Nanobody design against Paramecium prefoldin subunit 4

The target is prefoldin subunit 4 from Paramecium, or possibly one domain of it. The site is a largely helical surface where hydrophobic side chains lie among polar and charged ones.

Target sequence: MKFTSTDNIEVDRQDQQKINSFSRFNLQYHELIRLNQARKDELTRLSDGKDEMELMEDDEKIPYKFGDSFVRVSVEKARTLIDEQVVQIKKQFEEDTKKIEETLKQMNNLKAKLYAKFGSQINLDDE

Starting nanobody (VHH): QVQLQESGGGLVQAGGSLRLSCAASGNISSILKMGWYRQAPGKEREFVAAITVVDITHYADSVKGRFTISRDNAKNTVYLQMNSLKPEDTAVYYCASNFGSYWGQGTQVTVSS

Modelled complex:
């Protein structure tokens, strides 16, 4: 959030509240983007893992990561666990994509109001 | 930074079909969503369709049932299959990524009656 060095228009309490809300939404937007980027990467890793298991026997035992530990499970169980993880990650991705869209709508609404009052004397663009 | 390149536009008769392509390059790992917007002469740019990297799709009401968006992850390309085209679909079609952060140059679609 930036104002020019010379400010001819008074910033009132409601303006300050809009500026503060925009700043909070902007931080939320970037955090949600970061989380979904990490989820995209995890989905790729899980897909690669399933591909590597395609030539293995169903009853073969492999190490599977639970938190910071490994537990030996059958390939069949590992595929099931991966499928369950994929479903949960996609659900979280969907939920946070909706939050990104709502957050952008709120930011655009506030941006329109602040630019209407302050014009070129405020810069709300993300750099 | 993401660069988007549209292709596949052209002239087609009403009732016909076209397939638009949008190839992404640059920082493609940052892309979570790609989509299509269109702008007819004298009108504001409007949303058409979007797809996420987890294959969630959204469509404008005016194109539901006629247009299909899909993606090819290996080619970093998104497609818009446009069927049952109408003269009102005439517009420049723009590819966009990440909720409008990056835009392509646009490709003209003209539907003759």
């Amino acid at each position: 959030m930036k104002f020019t060095s010379t400010d001819n228009i008074e910033v009132d309490r409601q303006d300050q509240q809009k500026i503060n809300s925009f700043s909070r939404f902007n931080l939320q937007y970037h955090e949600l983007i970061r989380l979904n980027q990490a989820r995209k990467d995890e989905l790729t890793r899980l897909s690669d893992g399933k591909d590597e298991m395609e030539l293995m026997e169903d009853d073969e035992k492999i190490p599977y990561k639970f938190g910071d530990s490994f537990v030996r499970v059958s390939v069949e169980k590992a595929r099931t666990l991966i499928d369950e993880q994929v479903v949960q990650i996609k659900k979280q991705f969907e939920e946070d994509t909706k939050k990104i869209e709502e957050t952008l709508k709120q930011m655009n609404n506030l941006k329109a109001k602040l630019y209407a009052k302050f014009g070129s004397q405020i810069n709300l663009d993300d750099e | 930074q993401v660069q988007l390149q549209e292709s596949g536009g052209g002239l087609v008769q009403a009732g016909g079909s076209l397939r638009l392509s949008c190839a992404a390059s640059g920082n493609i790992s940052s892309i979570l969503k790609m989509g299509w917007y269109r702008q007819a002469p004298g009108k504001e740019r409007e949303f058409v369709a979007a797809i996420t990297v987890v294959d969630i799709t959204h469509y404008a009401d005016s194109v539901k049932g006629r247009f299909t968006i899909s993606r090819d992850n290996a080619k970093n390309t998104v497609y818009l299959q446009m069927n049952s085209l109408k003269p009102e679909d005439t517009a420049v079609y723009y590819c966009a990524s990440n909720f409008g952060s990056y835009w392509g140059q646009g490709t003209q679609v003209t539907v003759s009656s």

All structures here are computed, and every verdict on binding is a prediction from the modelled interface, not a measurement. Numbering is sequential along each chain and follows no antibody scheme.

In the starting design, the first lead, the CDR1 backbone hydrogen-bonds to target Q37 and K40, and CDR2 gathers around target F93. F99 in CDR3 lies against target I33, T97, I100, E101 and L104.

The first candidate carries S101W in CDR3, and the modelled interface deteriorates sharply. Serine only grazes target Y29, and with tryptophan the nanobody has no reliable placement. The large ring may not fit this binding arrangement.

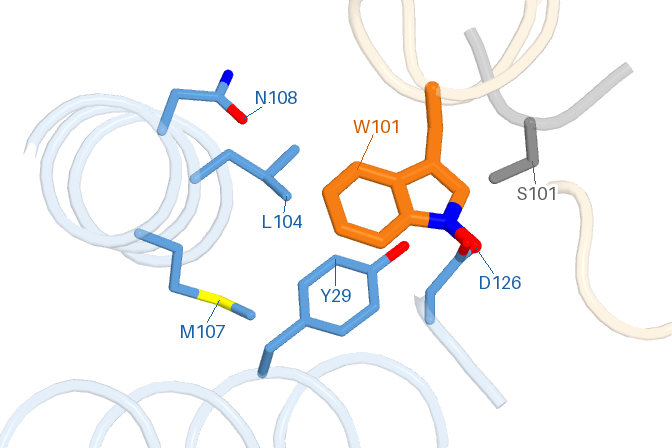
S101W near target Y29, L104, M107 and N108, with the old side chain gray, the new one orange and target residues blue. Each close-up shows one of several predicted models, with close polar atoms joined by dashes; the text goes by what most predictions agree on, which may be fewer bonds.

S30M in CDR1 gives a predicted loss. The serine's backbone bonds to target Q37, whereas methionine only brushes target Y29, I33 and Q37. The nanobody shifts: its S29 backbone bonds to target Q37 and its V54 reaches target K40 and L43, but CDR1 gives up its backbone bonds to K40, which may outweigh those additions.

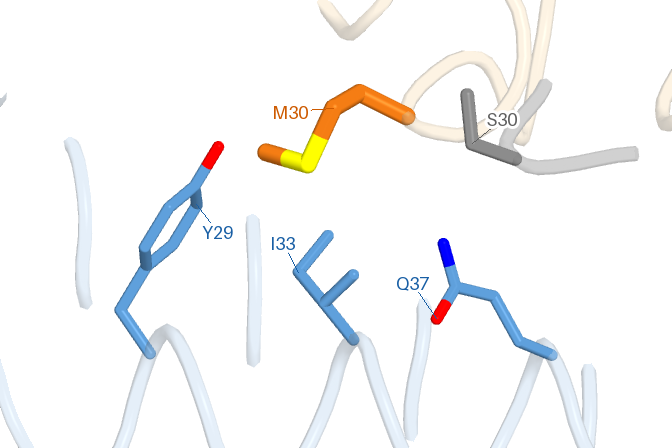
S30M beside target Y29, I33 and Q37.

S29I, also in CDR1, is disfavored by the calculation. Its backbone bond to target K40 gives way to a faint contact, and binder S30 loses its bond to target Q37. A branched side chain may disturb the loop shape that positions these bonds.

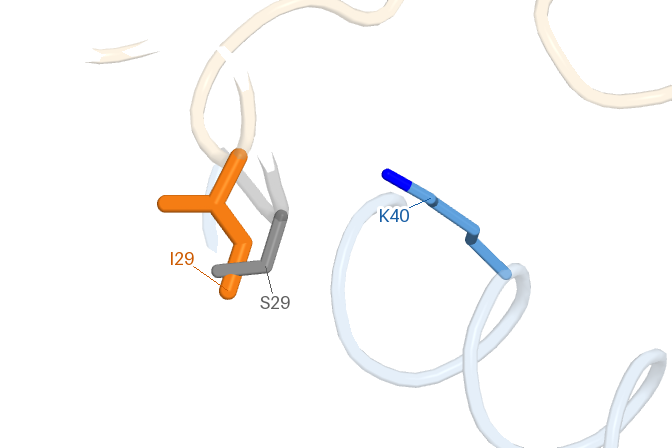
S29I beside target K40.

With S101P, the modelled interface deteriorates. Proline loses the serine's light contact with target Y29. Binder V54 gains target L43 and binder H58 bonds to target E94, but the backbones of binder I28, S29 and S30 lose their hydrogen bonds, suggesting an effect that spreads beyond CDR3.

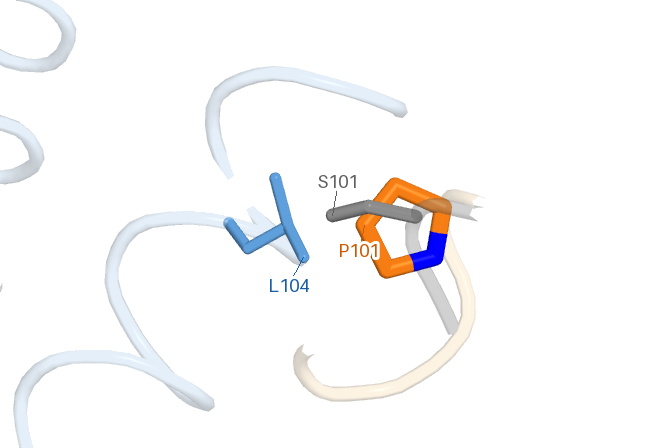
S101P near target L104, with the old binder laid onto the new pose.

L32N in CDR1 brings a large predicted loss. Leucine nestles among target I33, N36, Q37 and F93, while the asparagine variant finds no dependable pose. A polar amide is probably a poor replacement for that hydrophobic packing.

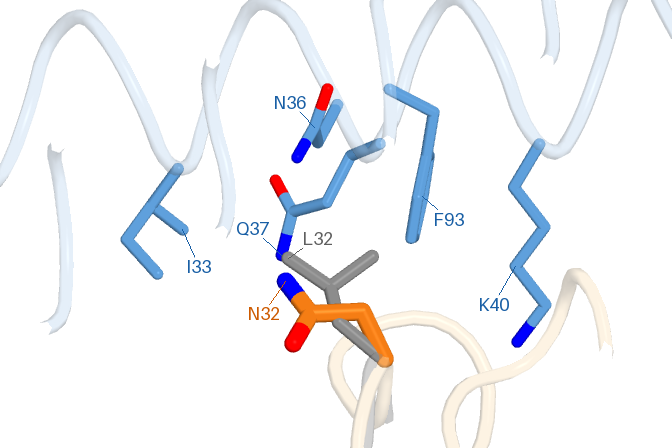
L32N laid onto the earlier pose, among target I33, N36, Q37 and F93.

I56Y in CDR2 improves the modelled interface. Both residues rest against target E94, so the contacts do not explain the gain, though the ring may offer a broader surface. This candidate becomes the current lead.

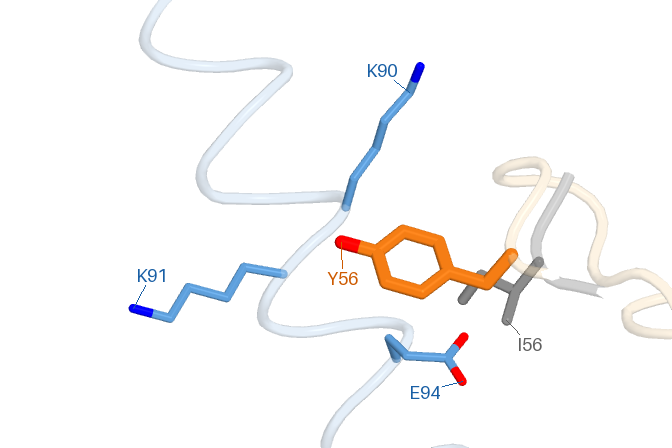
I56Y near target K90, K91 and E94.

V54I in CDR2 is disfavored against the new lead. Isoleucine meets target K90 and F93 as valine does, but the backbone of binder I31 loses its bond to target K40. In this arrangement the extra carbon finds no new partner.

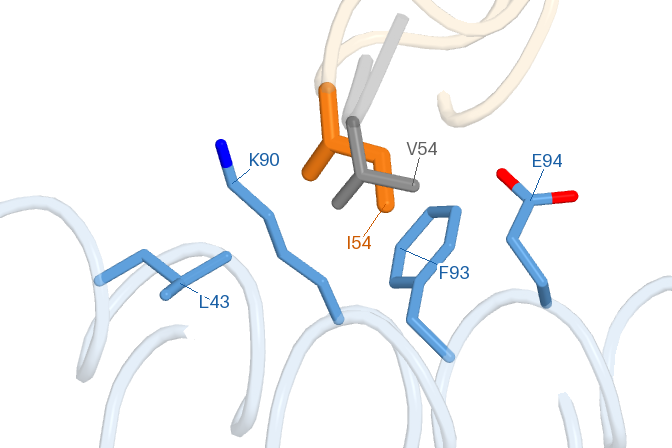
V54I among target L43, K90, F93 and E94.

L32W makes the modelled interface much worse. The variant cannot be placed with confidence, possibly because the space leucine fills between target I33, N36, Q37 and F93 is too tight for an indole ring.

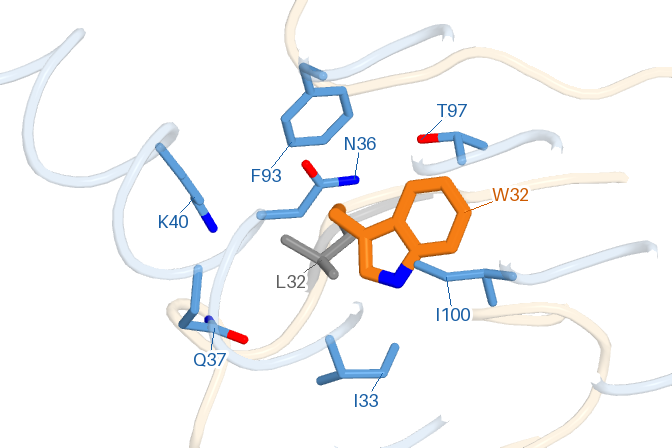
L32W laid onto the earlier pose, among target I33, N36, Q37 and F93.

The next candidate combines T52Y and V54A in CDR2 with F99I in CDR3, and is strongly disfavored. In the current lead, T52 and V54 both touch target F93, and F99 covers the patch around target I100. No credible pose remains after these changes in size and shape, and the blame cannot be assigned to any one.

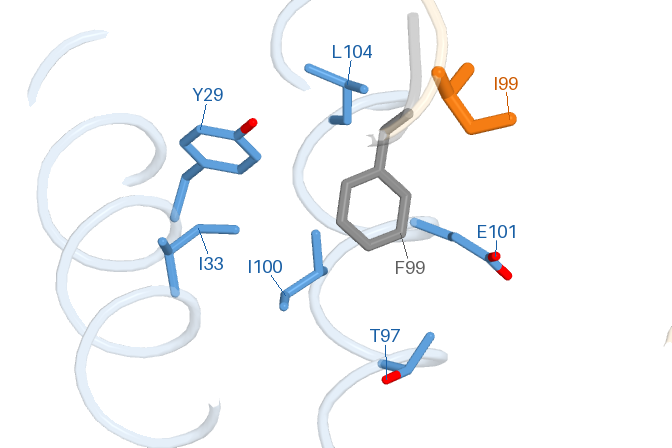
F99I laid onto the earlier pose, near target I33, T97, I100, E101 and L104.

S30I, T52G and V53I together produce a large predicted loss. Beforehand, binder S30 skims target Q37 and K40, binder T52 leans on target F93, and binder V53 meets target K40 and F93. Afterwards the placement is uncertain. Disturbed packing around F93 is plausible, but no substitution is isolated.

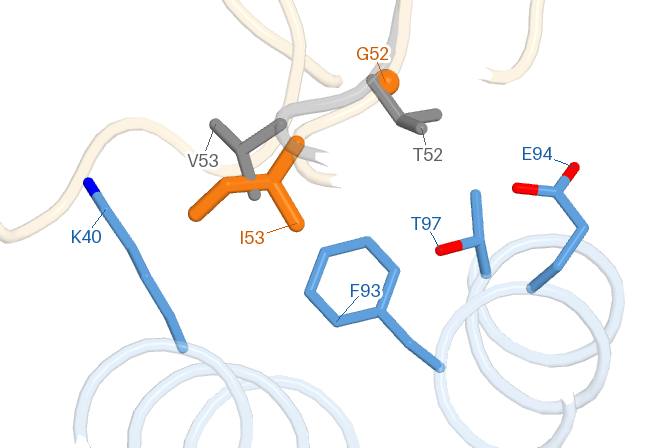
V53I and T52G laid onto the earlier pose, near target K40, F93, E94 and T97.

S30M, V54I and S101W together produce a predicted gain, and all are carried forward with Y56. The nanobody shifts. Where the serines made only glancing contact, M30 now lies against target Y29, H30 and I33, and W101 spreads over target Y29, L104, M107 and N108. Binder I54 keeps target F93 and trades K90 for K40 and L43.

The hydrogen bonds move too. The backbones of binder S29 and I31 release target K40, I31 bonds to target Q37, and binder N98 bonds to target Y29. Binder L32 also leaves target F93. Each of these substitutions was disfavored alone, so they appear to support one another in the shifted pose.

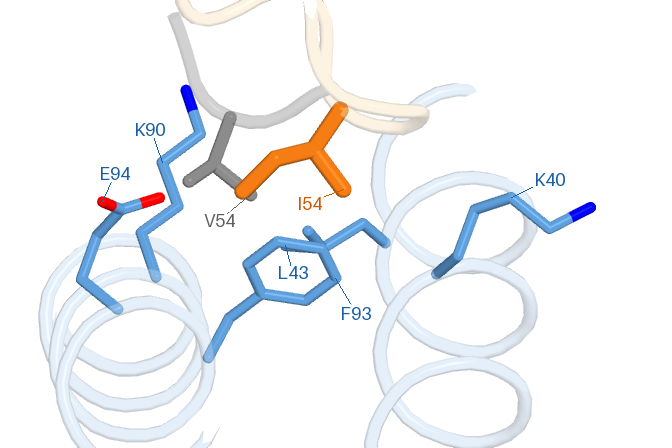
V54I among target K40, L43, K90, F93 and E94.

W101L, made on this lead, causes a steep predicted loss. Leucine retains target Y29 and L104 but misses M107 and N108, and a new contact between binder I54 and target K90 does not compensate. The reach of tryptophan seems important in this pose.

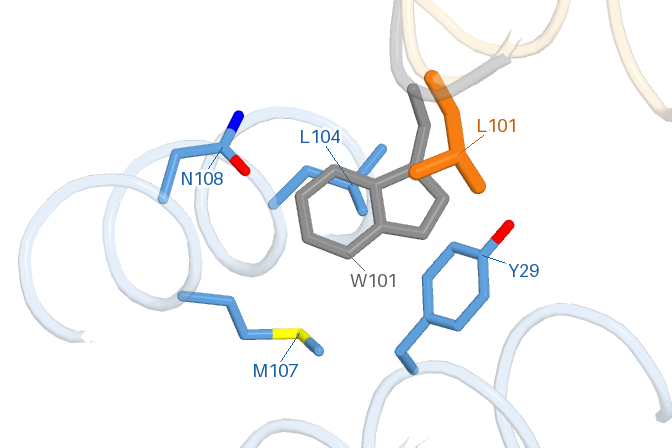
W101L beside target Y29, L104, M107 and N108.

The calculation strongly disfavors N98L in CDR3. Asparagine hydrogen-bonds to target Y29, which a leucine side chain cannot do, and the variant has no settled placement. That bond may help orient the loop.

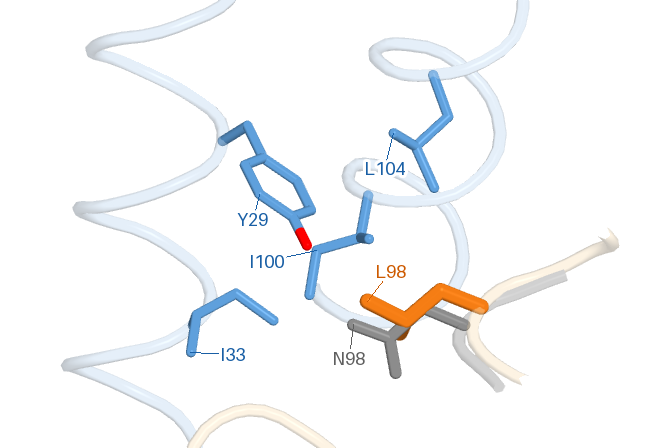
N98L near target Y29, I33, I100 and L104.

I54V restores the original valine, and the modelled interface deteriorates severely. Isoleucine spans target K40, L43 and F93, while the shorter residue yields no trustworthy pose. This isolates a contribution from I54: disfavored earlier, it is preferred once M30 and W101 are present.

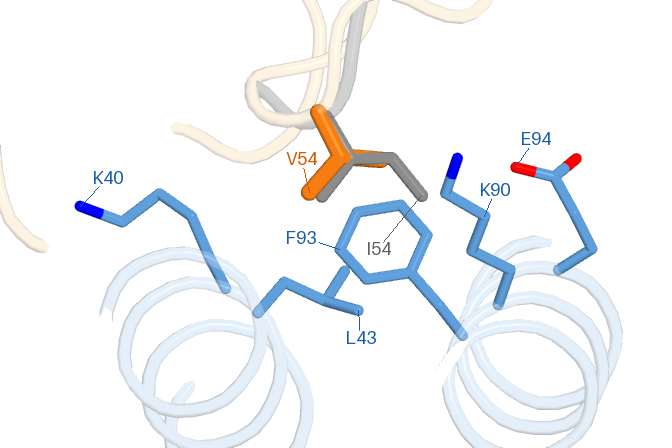
I54V laid onto the earlier pose, among target K40, L43, K90 and F93.

V53P in CDR2 leads to a large predicted loss. Valine sits against target K40 and F93, and the proline variant cannot be positioned reliably. Proline restricts the backbone and removes its amide hydrogen, which may distort the loop.

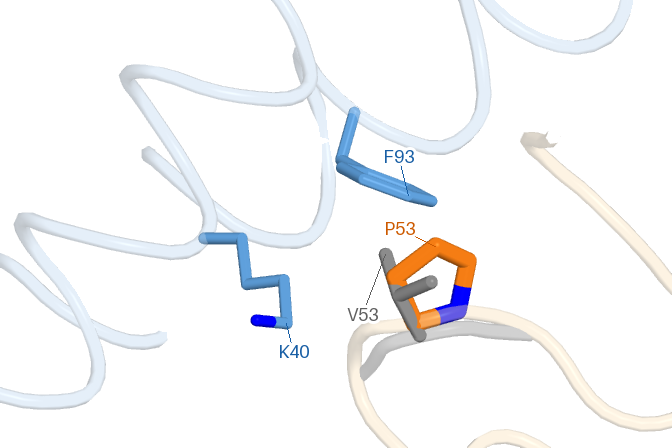
V53P beside target K40 and F93.

L32I is favored by the calculation and joins the current lead. Isoleucine keeps target I33 and Q37 while exchanging N36 for I100. Moving the branch preserves size and appears to give the side chain a more hydrophobic partner.

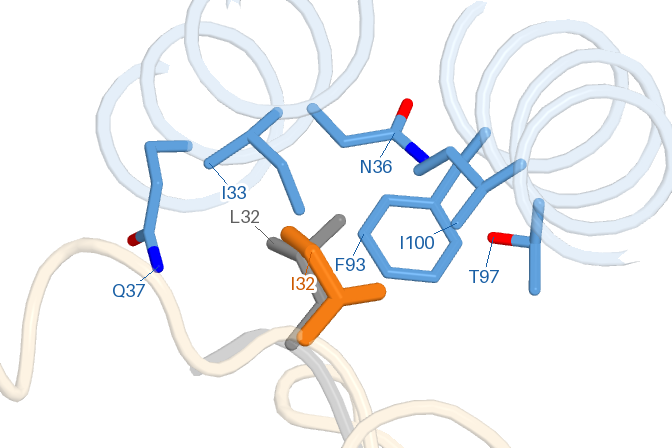
L32I among target I33, N36, Q37 and I100.

S29I, tried on this lead, leaves the modelled interface about level. The backbone bond to target Q37 persists, and isoleucine adds packing against that residue without clear benefit. The lead keeps serine.

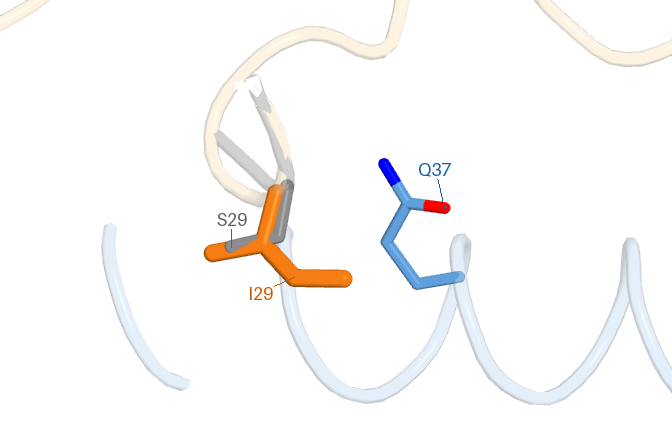
S29I beside target Q37.

The best design overall carries S30M, L32I, V54I, I56Y and S101W. Its interface is confidently modelled and represents a large predicted gain over the start.

Final sequence: QVQLQESGGGLVQAGGSLRLSCAASGNISMIIKMGWYRQAPGKEREFVAAITVIDYTHYADSVKGRFTISRDNAKNTVYLQMNSLKPEDTAVYYCASNFGWYWGQGTQVTVSS

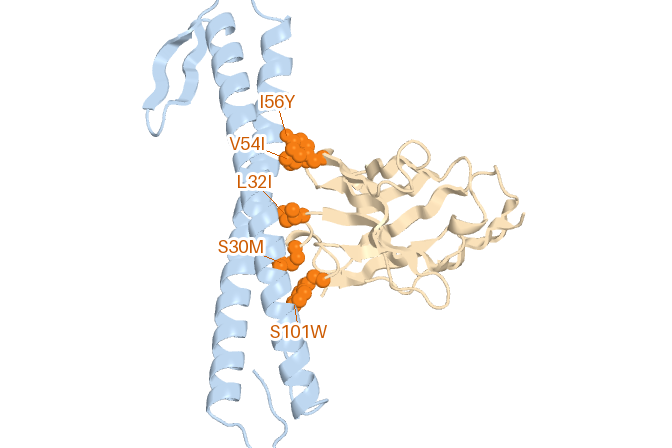
The whole final complex, with the target pale blue, the binder pale orange and side chains that differ from the start as orange spheres.

For this target, the predictions favor hydrophobic packing from all three loops, supported by hydrogen bonds. Binder M30, I54 and W101 are favored as a set: a flexible chain against target Y29, H30 and I33, a branched one between target L43 and F93, and a broad aromatic reaching target M107 and N108. Binder position 32 suits a medium aliphatic residue, with isoleucine the best tried, and position 56 prefers tyrosine to isoleucine beside target K90 and E94.

The predictions also favor keeping binder N98 bonded to target Y29, the CDR1 backbone bonded to target Q37, and binder V53 against target K40 and F93. Binder T52 and F99 supply further packing, though they were only changed in combinations. The choices to avoid are proline at binder positions 53 or 101, asparagine or tryptophan at 32, leucine at 98, and smaller side chains at 54 or 101 once the set is in place.